Mutating a nanobody against the ACT domain-containing protein ACR

A leucine on a target helix lay within reach of two valines from the starting nanobody, in a site where that helix runs beside a set of strands. The target was the ACT domain-containing protein ACR from commelinids, possibly just one domain of it. Every structure and binding outcome here was predicted, with nothing measured.

Target sequence: MISLPNIVDVDIATHIEIHDDGPERSLLLVETADRPGLLIDLVKIISDNSVTVQSGEFDTEGLLAKAKFHVSYRGKPLIKSLKDVIVNSLRYYLRRPTTEDASF

Starting nanobody: QVQLVESGGGLVQAGGTLKLSCAASGSLSIIILMAWYRQAPGKQRELVASIVNGVVPSYADSVKGRFTISKDNAENTLYLRMNSLKPEDTAVYYCKAEDKLIDGDYDYWGQGTQVTVSS

Numbering ran sequentially along each chain, and residues are the binder's unless marked as the target's. In CDR2, V52 rested on target L39, I40 and V43, while V56 lay against target L39, G56, E57 and F69. In CDR3, K100 formed a salt bridge with target D41. Each variant was made from and compared with the working design, the best so far.

L33->Y + V55->T was expected to be a much weaker binder. L33 in CDR1 had grazed target I40, and V55 had lain along target V53, Q54 and S55, with a backbone hydrogen bond to target G56. The variant found no reliable pose, perhaps because of the added bulk at 33 or the polarity at 55.

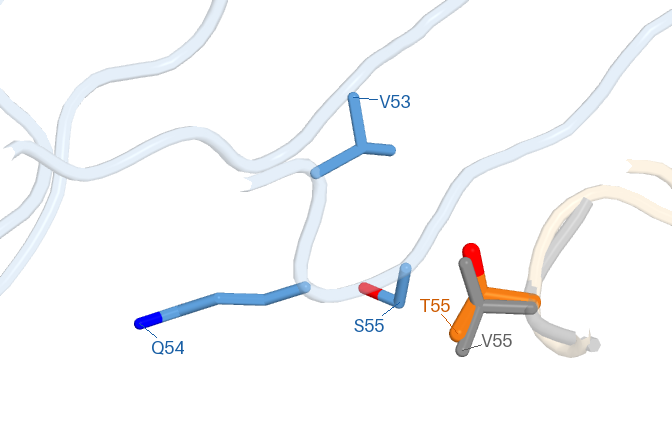
V55->T laid onto the earlier pose near target V53, Q54 and S55, with the old side chain gray, the new one orange and target residues blue. Dashes in these pictures mark polar contacts in a single prediction; the discussion ignores those that don't recur across predictions.

I32->F + E98->Q + K100->R + I102->P was expected to be a stronger binder, and became the working design. F32 in CDR1 brushed target I40 as isoleucine had, and R100 kept the contact with target I40 and the salt bridge to target D41. Q98 newly grazed target I40, while P102 stayed clear. Such similar contacts did not explain the gain.

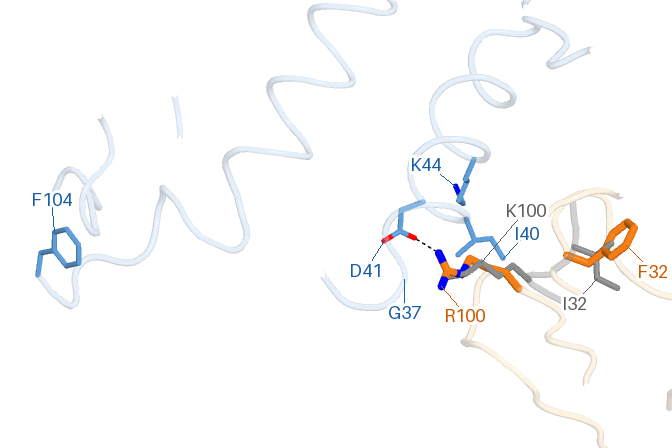
K100->R and I32->F with target I40, D41 and K44.

With I31->Q + L33->D, a far weaker binder was expected. I31 had rested against target I40 and K44, and L33 had skimmed the same isoleucine. The complex became uncertain, plausibly because polar and charged groups make poor partners for a hydrophobic patch of helix.

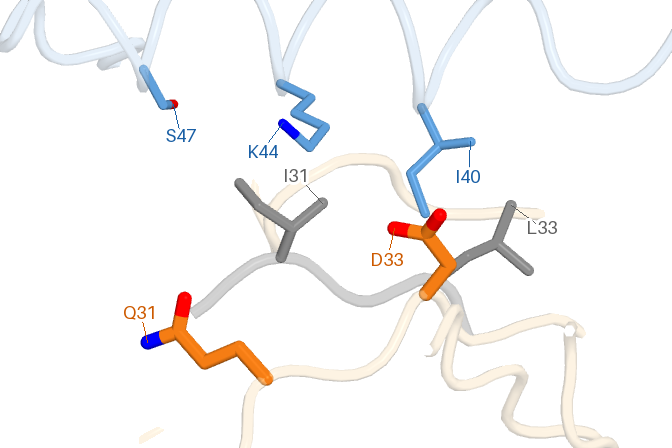
I31->Q and L33->D laid onto the earlier pose near target I40, K44 and S47.

L33->W + S58->E was also expected to bind much more weakly. S58 in CDR2 had sat against target F58 and hydrogen-bonded to its backbone. No dependable pose emerged. A long, charged glutamate may not fit where serine did, though the large tryptophan near target I40 could equally have been responsible.

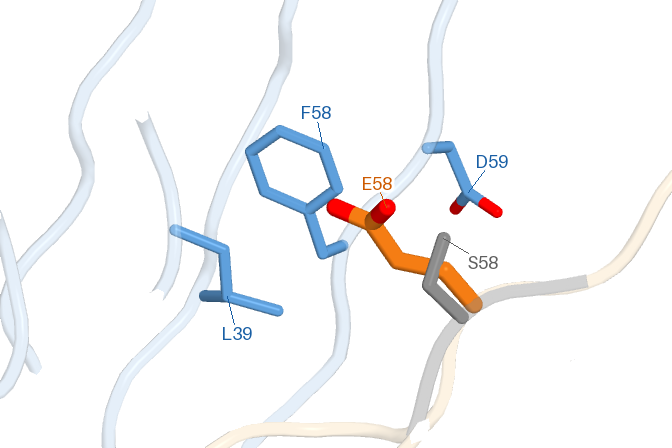
S58->E laid onto the earlier pose near target L39, F58 and D59.

F32->W + V52->R + N53->W gave what was expected to be a much weaker binder. V52 had covered target L39, I40 and V43, with F32 and N53 lightly touching the same helix. All three side chains grew, and the model could not place the nanobody with confidence. Burying arginine among aliphatic groups would probably be costly.

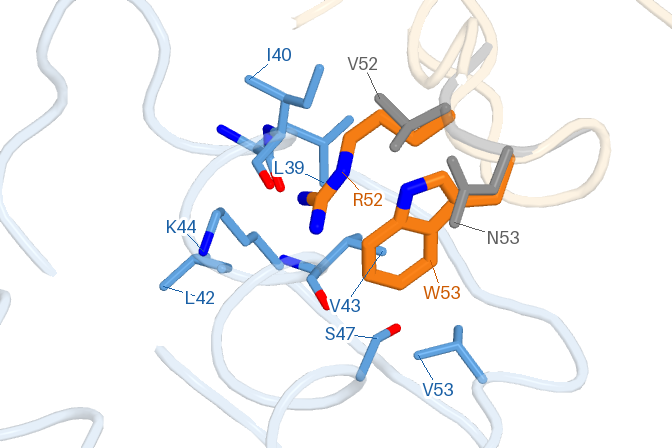
V52->R and N53->W laid onto the earlier pose near target L39, I40, V43 and S47.

For V55->G + V56->K + S58->I + R100->Y, the expectation was a far weaker binder. The mutations put a charge where V56 had met target L39 and F69, removed the side chain lying on target Q54, and ruled out the salt bridge to target D41. With no settled pose, their effects could not be separated.

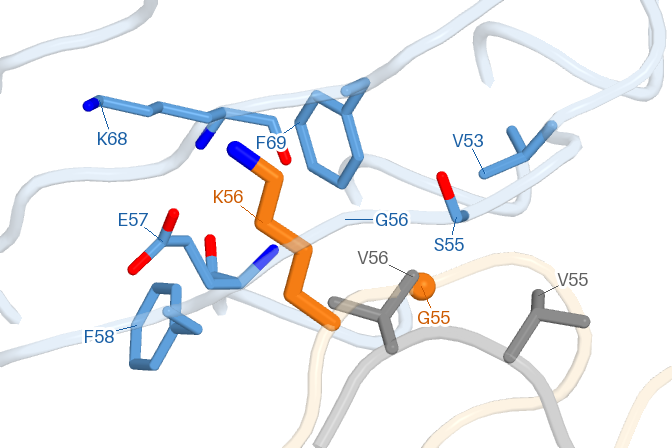
V56->K and V55->G laid onto the earlier pose near target S55, G56, E57 and F69.

L33->F + V55->T + V56->F + P57->I was expected to be a much weaker binder. V55 and P57 had made backbone hydrogen bonds with target G56 and F58, flanking the hydrophobic contact of V56. No trustworthy pose remained. A ring at 56 may have crowded this close strand pairing, although other positions changed too.

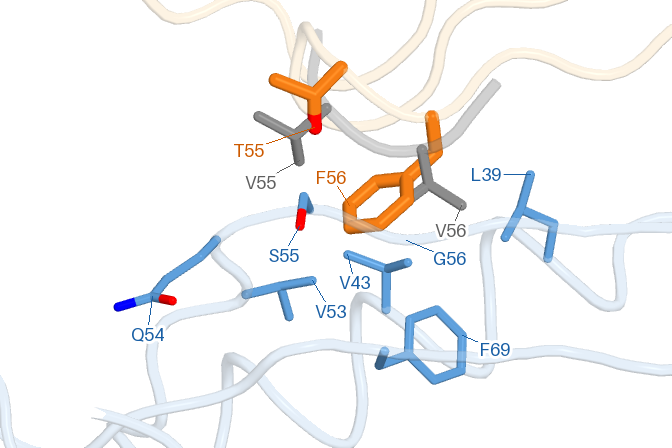
V56->F and V55->T with target L39, Q54, G56 and F69.

M34->I + V56->I + P57->Y was expected to be a stronger binder and was carried forward. I56 kept target L39, G56 and F69 but left target E57, and I34 made no steady contact. The backbone hydrogen bonds from 55 and 57 disappeared, with Y57 only skimming target F58. In CDR1, I31 let go while F32 settled onto target V43 and K44, and L33 onto target I40. Better hydrophobic packing may have outweighed the lost bonds.

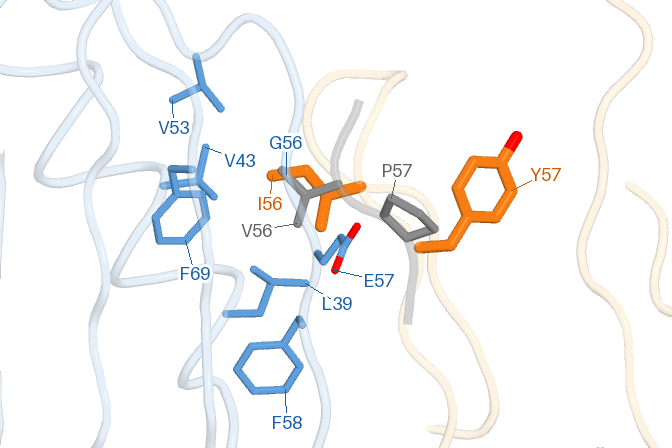
V56->I and P57->Y with target L39, G56, F58 and F69.

A much weaker binder was expected from V52->D + N53->D + I56->T + S58->R. V52 and I56 had shared target L39, while N53 lay on target V43 and hydrogen-bonded to the backbone of target V53. The pose became unreliable, probably because charged and polar groups now faced the hydrophobic center of the site.

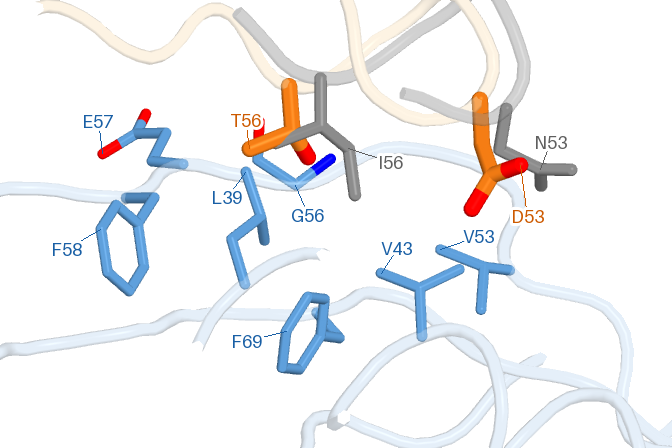
I56->T and N53->D laid onto the earlier pose near target L39, V43, V53 and F69.

F32->L + L33->Y + D105->H was expected to be a far weaker binder. F32 had spanned target I40, V43 and K44, L33 had leaned on target I40, and D105 in CDR3 had formed a salt bridge with target K44. No convincing complex formed, which could reflect altered helix packing, the missing negative charge, or both.

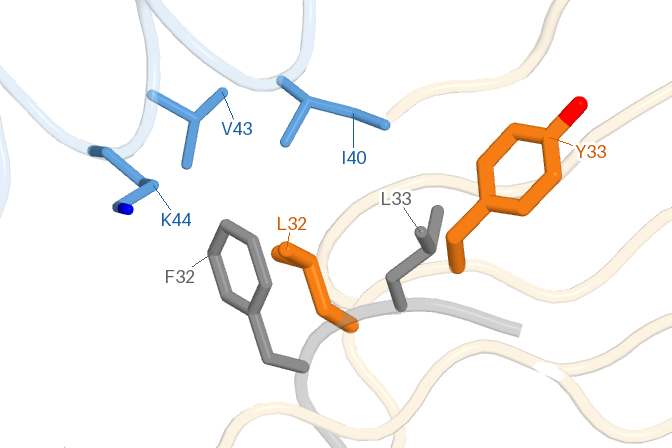
F32->L and L33->Y with target I40, V43 and K44.

I30->S + L101->R was expected to be a stronger binder, and it became the working design. Neither position, in CDR1 and CDR3 respectively, touched the target steadily before or after. However, R100 no longer held its positive charge close to that of target K44, so an indirect relief of repulsion may have helped.

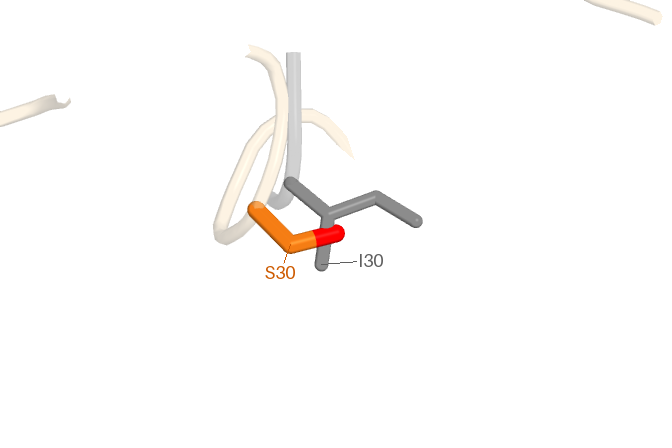
I30->S, with no target residue close enough to draw.

I56->R + R100->Y was expected to bind far more weakly. I56 had nestled against target L39, G56 and F69, and R100 by now lay along target K44 with a salt bridge to target D48. The variant had no secure pose. It put a charge at a hydrophobic contact and removed one from an ion pair, and either could have hurt.

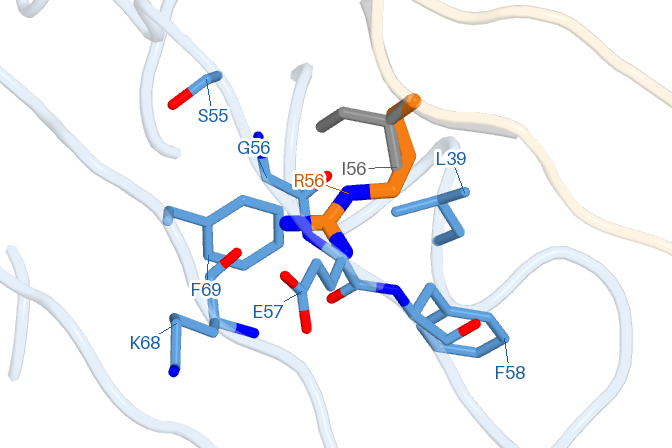
I56->R laid onto the earlier pose near target L39, G56 and F69.

N53->Y + K96->F + R100->D was likewise expected to be a much weaker binder. N53 and K96, the latter in CDR3, had hydrogen-bonded to the backbone at target V53 and F104, respectively. The placement became uncertain. Besides replacing both residues with rings, the variant swapped the partner of target D48 for an acid likely to repel it.

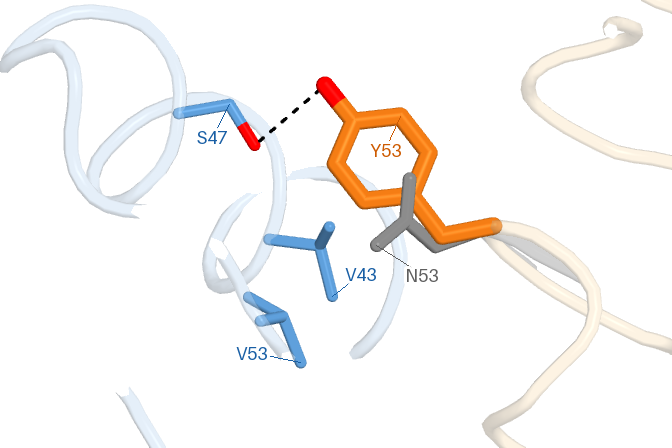
N53->Y with target V43, S47 and V53.

With F32->R + N53->R + Y57->R, a far weaker binder was expected. F32 had covered target V43 and K44, N53 had also met target V43, and Y57 had grazed target F58. No pose was well supported, perhaps because arginines were poor cover for the valine and brought positive charge toward the lysine.

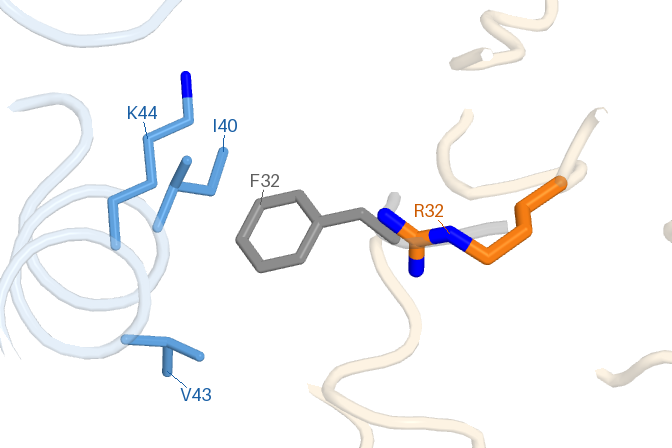
F32->R laid onto the earlier pose near target I40, V43 and K44.

V55->F + I56->A + K96->F was expected to be a much weaker binder. F55 reached target Q54 as well as S55, but A56 held only target L39, losing target G56 and F69. F96 gave up the hydrogen bond to target F104, which framework residues Y37 and R45 also left, and N53 slipped off target V43. New contacts from V52 and S58 apparently did not compensate.

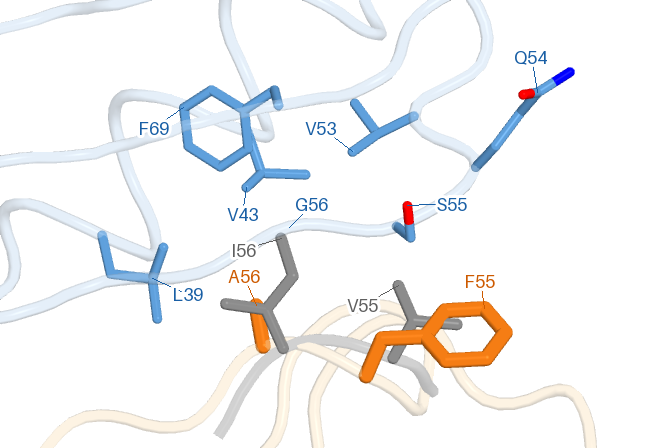
I56->A and V55->F with target L39, Q54, S55 and F69.

V52->L + Y57->F was expected to be a far weaker binder. L52 added target I40 to the contacts with target L39 and V43, while F57 lost touch with target F58. The hydrogen bonds from N53 to target V53 and from framework K64 to target T60 vanished. Even these conservative mutations may have shifted CDR2 out of place.

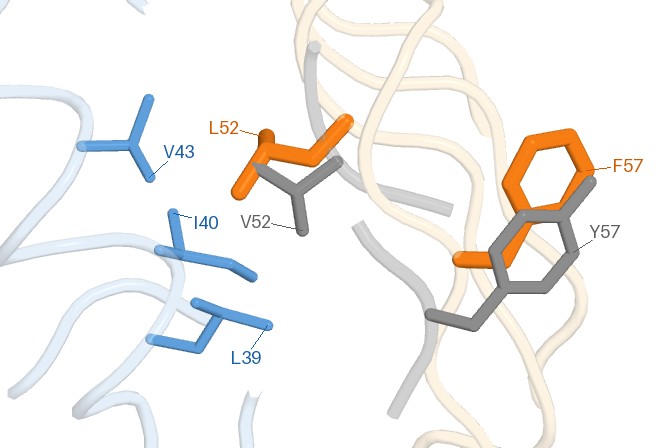
V52->L and Y57->F with target L39, I40 and V43.

For V52->F + S58->I, a much weaker binder was expected. V52 had fitted against target L39 and V43, and S58 had lightly touched target L39 and F58. The nanobody could not be placed reliably, suggesting too little room for a larger hydrophobic group at one or both positions.

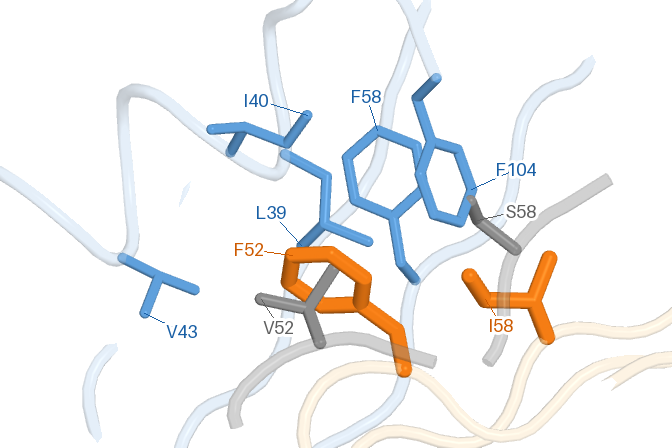
V52->F and S58->I with target L39, V43 and F58.

F32->W + D105->Y was expected to be a much weaker binder. W32 still covered target V43 and K44. Y105 lay against target K44 and hydrogen-bonded to target D48, but the salt bridge was gone. Q98 lost its hydrogen bond to target K44, and R100 moved from that lysine to target S47. The disrupted network around the lysine was a plausible cause.

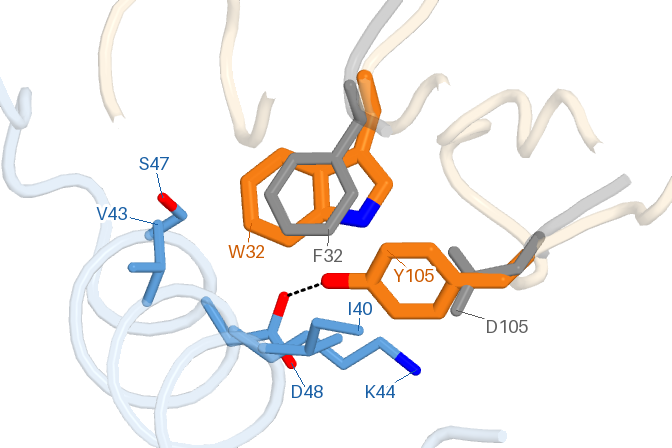
F32->W and D105->Y with target V43, K44 and D48.

The best design overall carried I30->S + I32->F + M34->I + V56->I + P57->Y + E98->Q + K100->R + L101->R + I102->P. It was expected to be a far stronger binder than the start, and its interface was predicted with confidence.

Final nanobody: QVQLVESGGGLVQAGGTLKLSCAASGSLSSIFLIAWYRQAPGKQRELVASIVNGVIYSYADSVKGRFTISKDNAENTLYLRMNSLKPEDTAVYYCKAQDRRPDGDYDYWGQGTQVTVSS

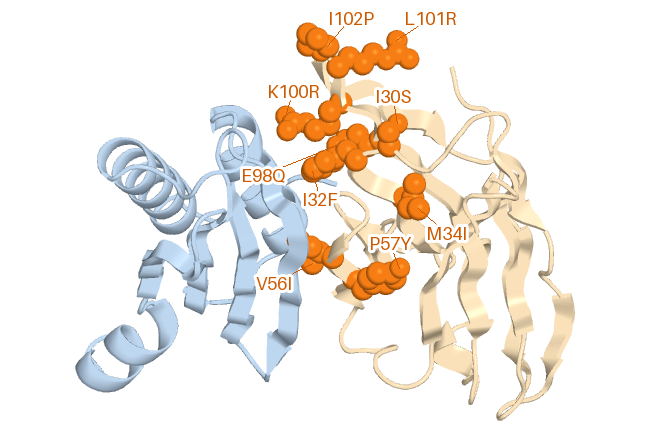
The whole final complex, with the target pale blue, the binder pale orange and side chains that differ from the start as orange spheres.

Because mutations always came in groups, the preferences at single positions remained inferences. The predictions favored closely fitted hydrophobic side chains over the helix and neighboring strands: valine at 52 on target L39 and V43, isoleucine at 56 on target L39, G56 and F69, phenylalanine at 32 on target V43 and K44, and leucine at 33 on target I40. Beside these, they favored keeping N53 for its hydrogen bond to the backbone of target V53, valine at 55 and a small serine at 58.

Around that core, the predictions favored complementary polar groups, with D105 and Q98 meeting target K44, and R100 pairing with target D48. K96 and framework Y37, R45 and W109 held target F104, while D61 and K64 hydrogen-bonded to target T60. They disfavored variants with charges at the hydrophobic positions, larger side chains at 33, 52, 53 or 58, a smaller one at 56, or no charge-matched partner for target K44 or D48.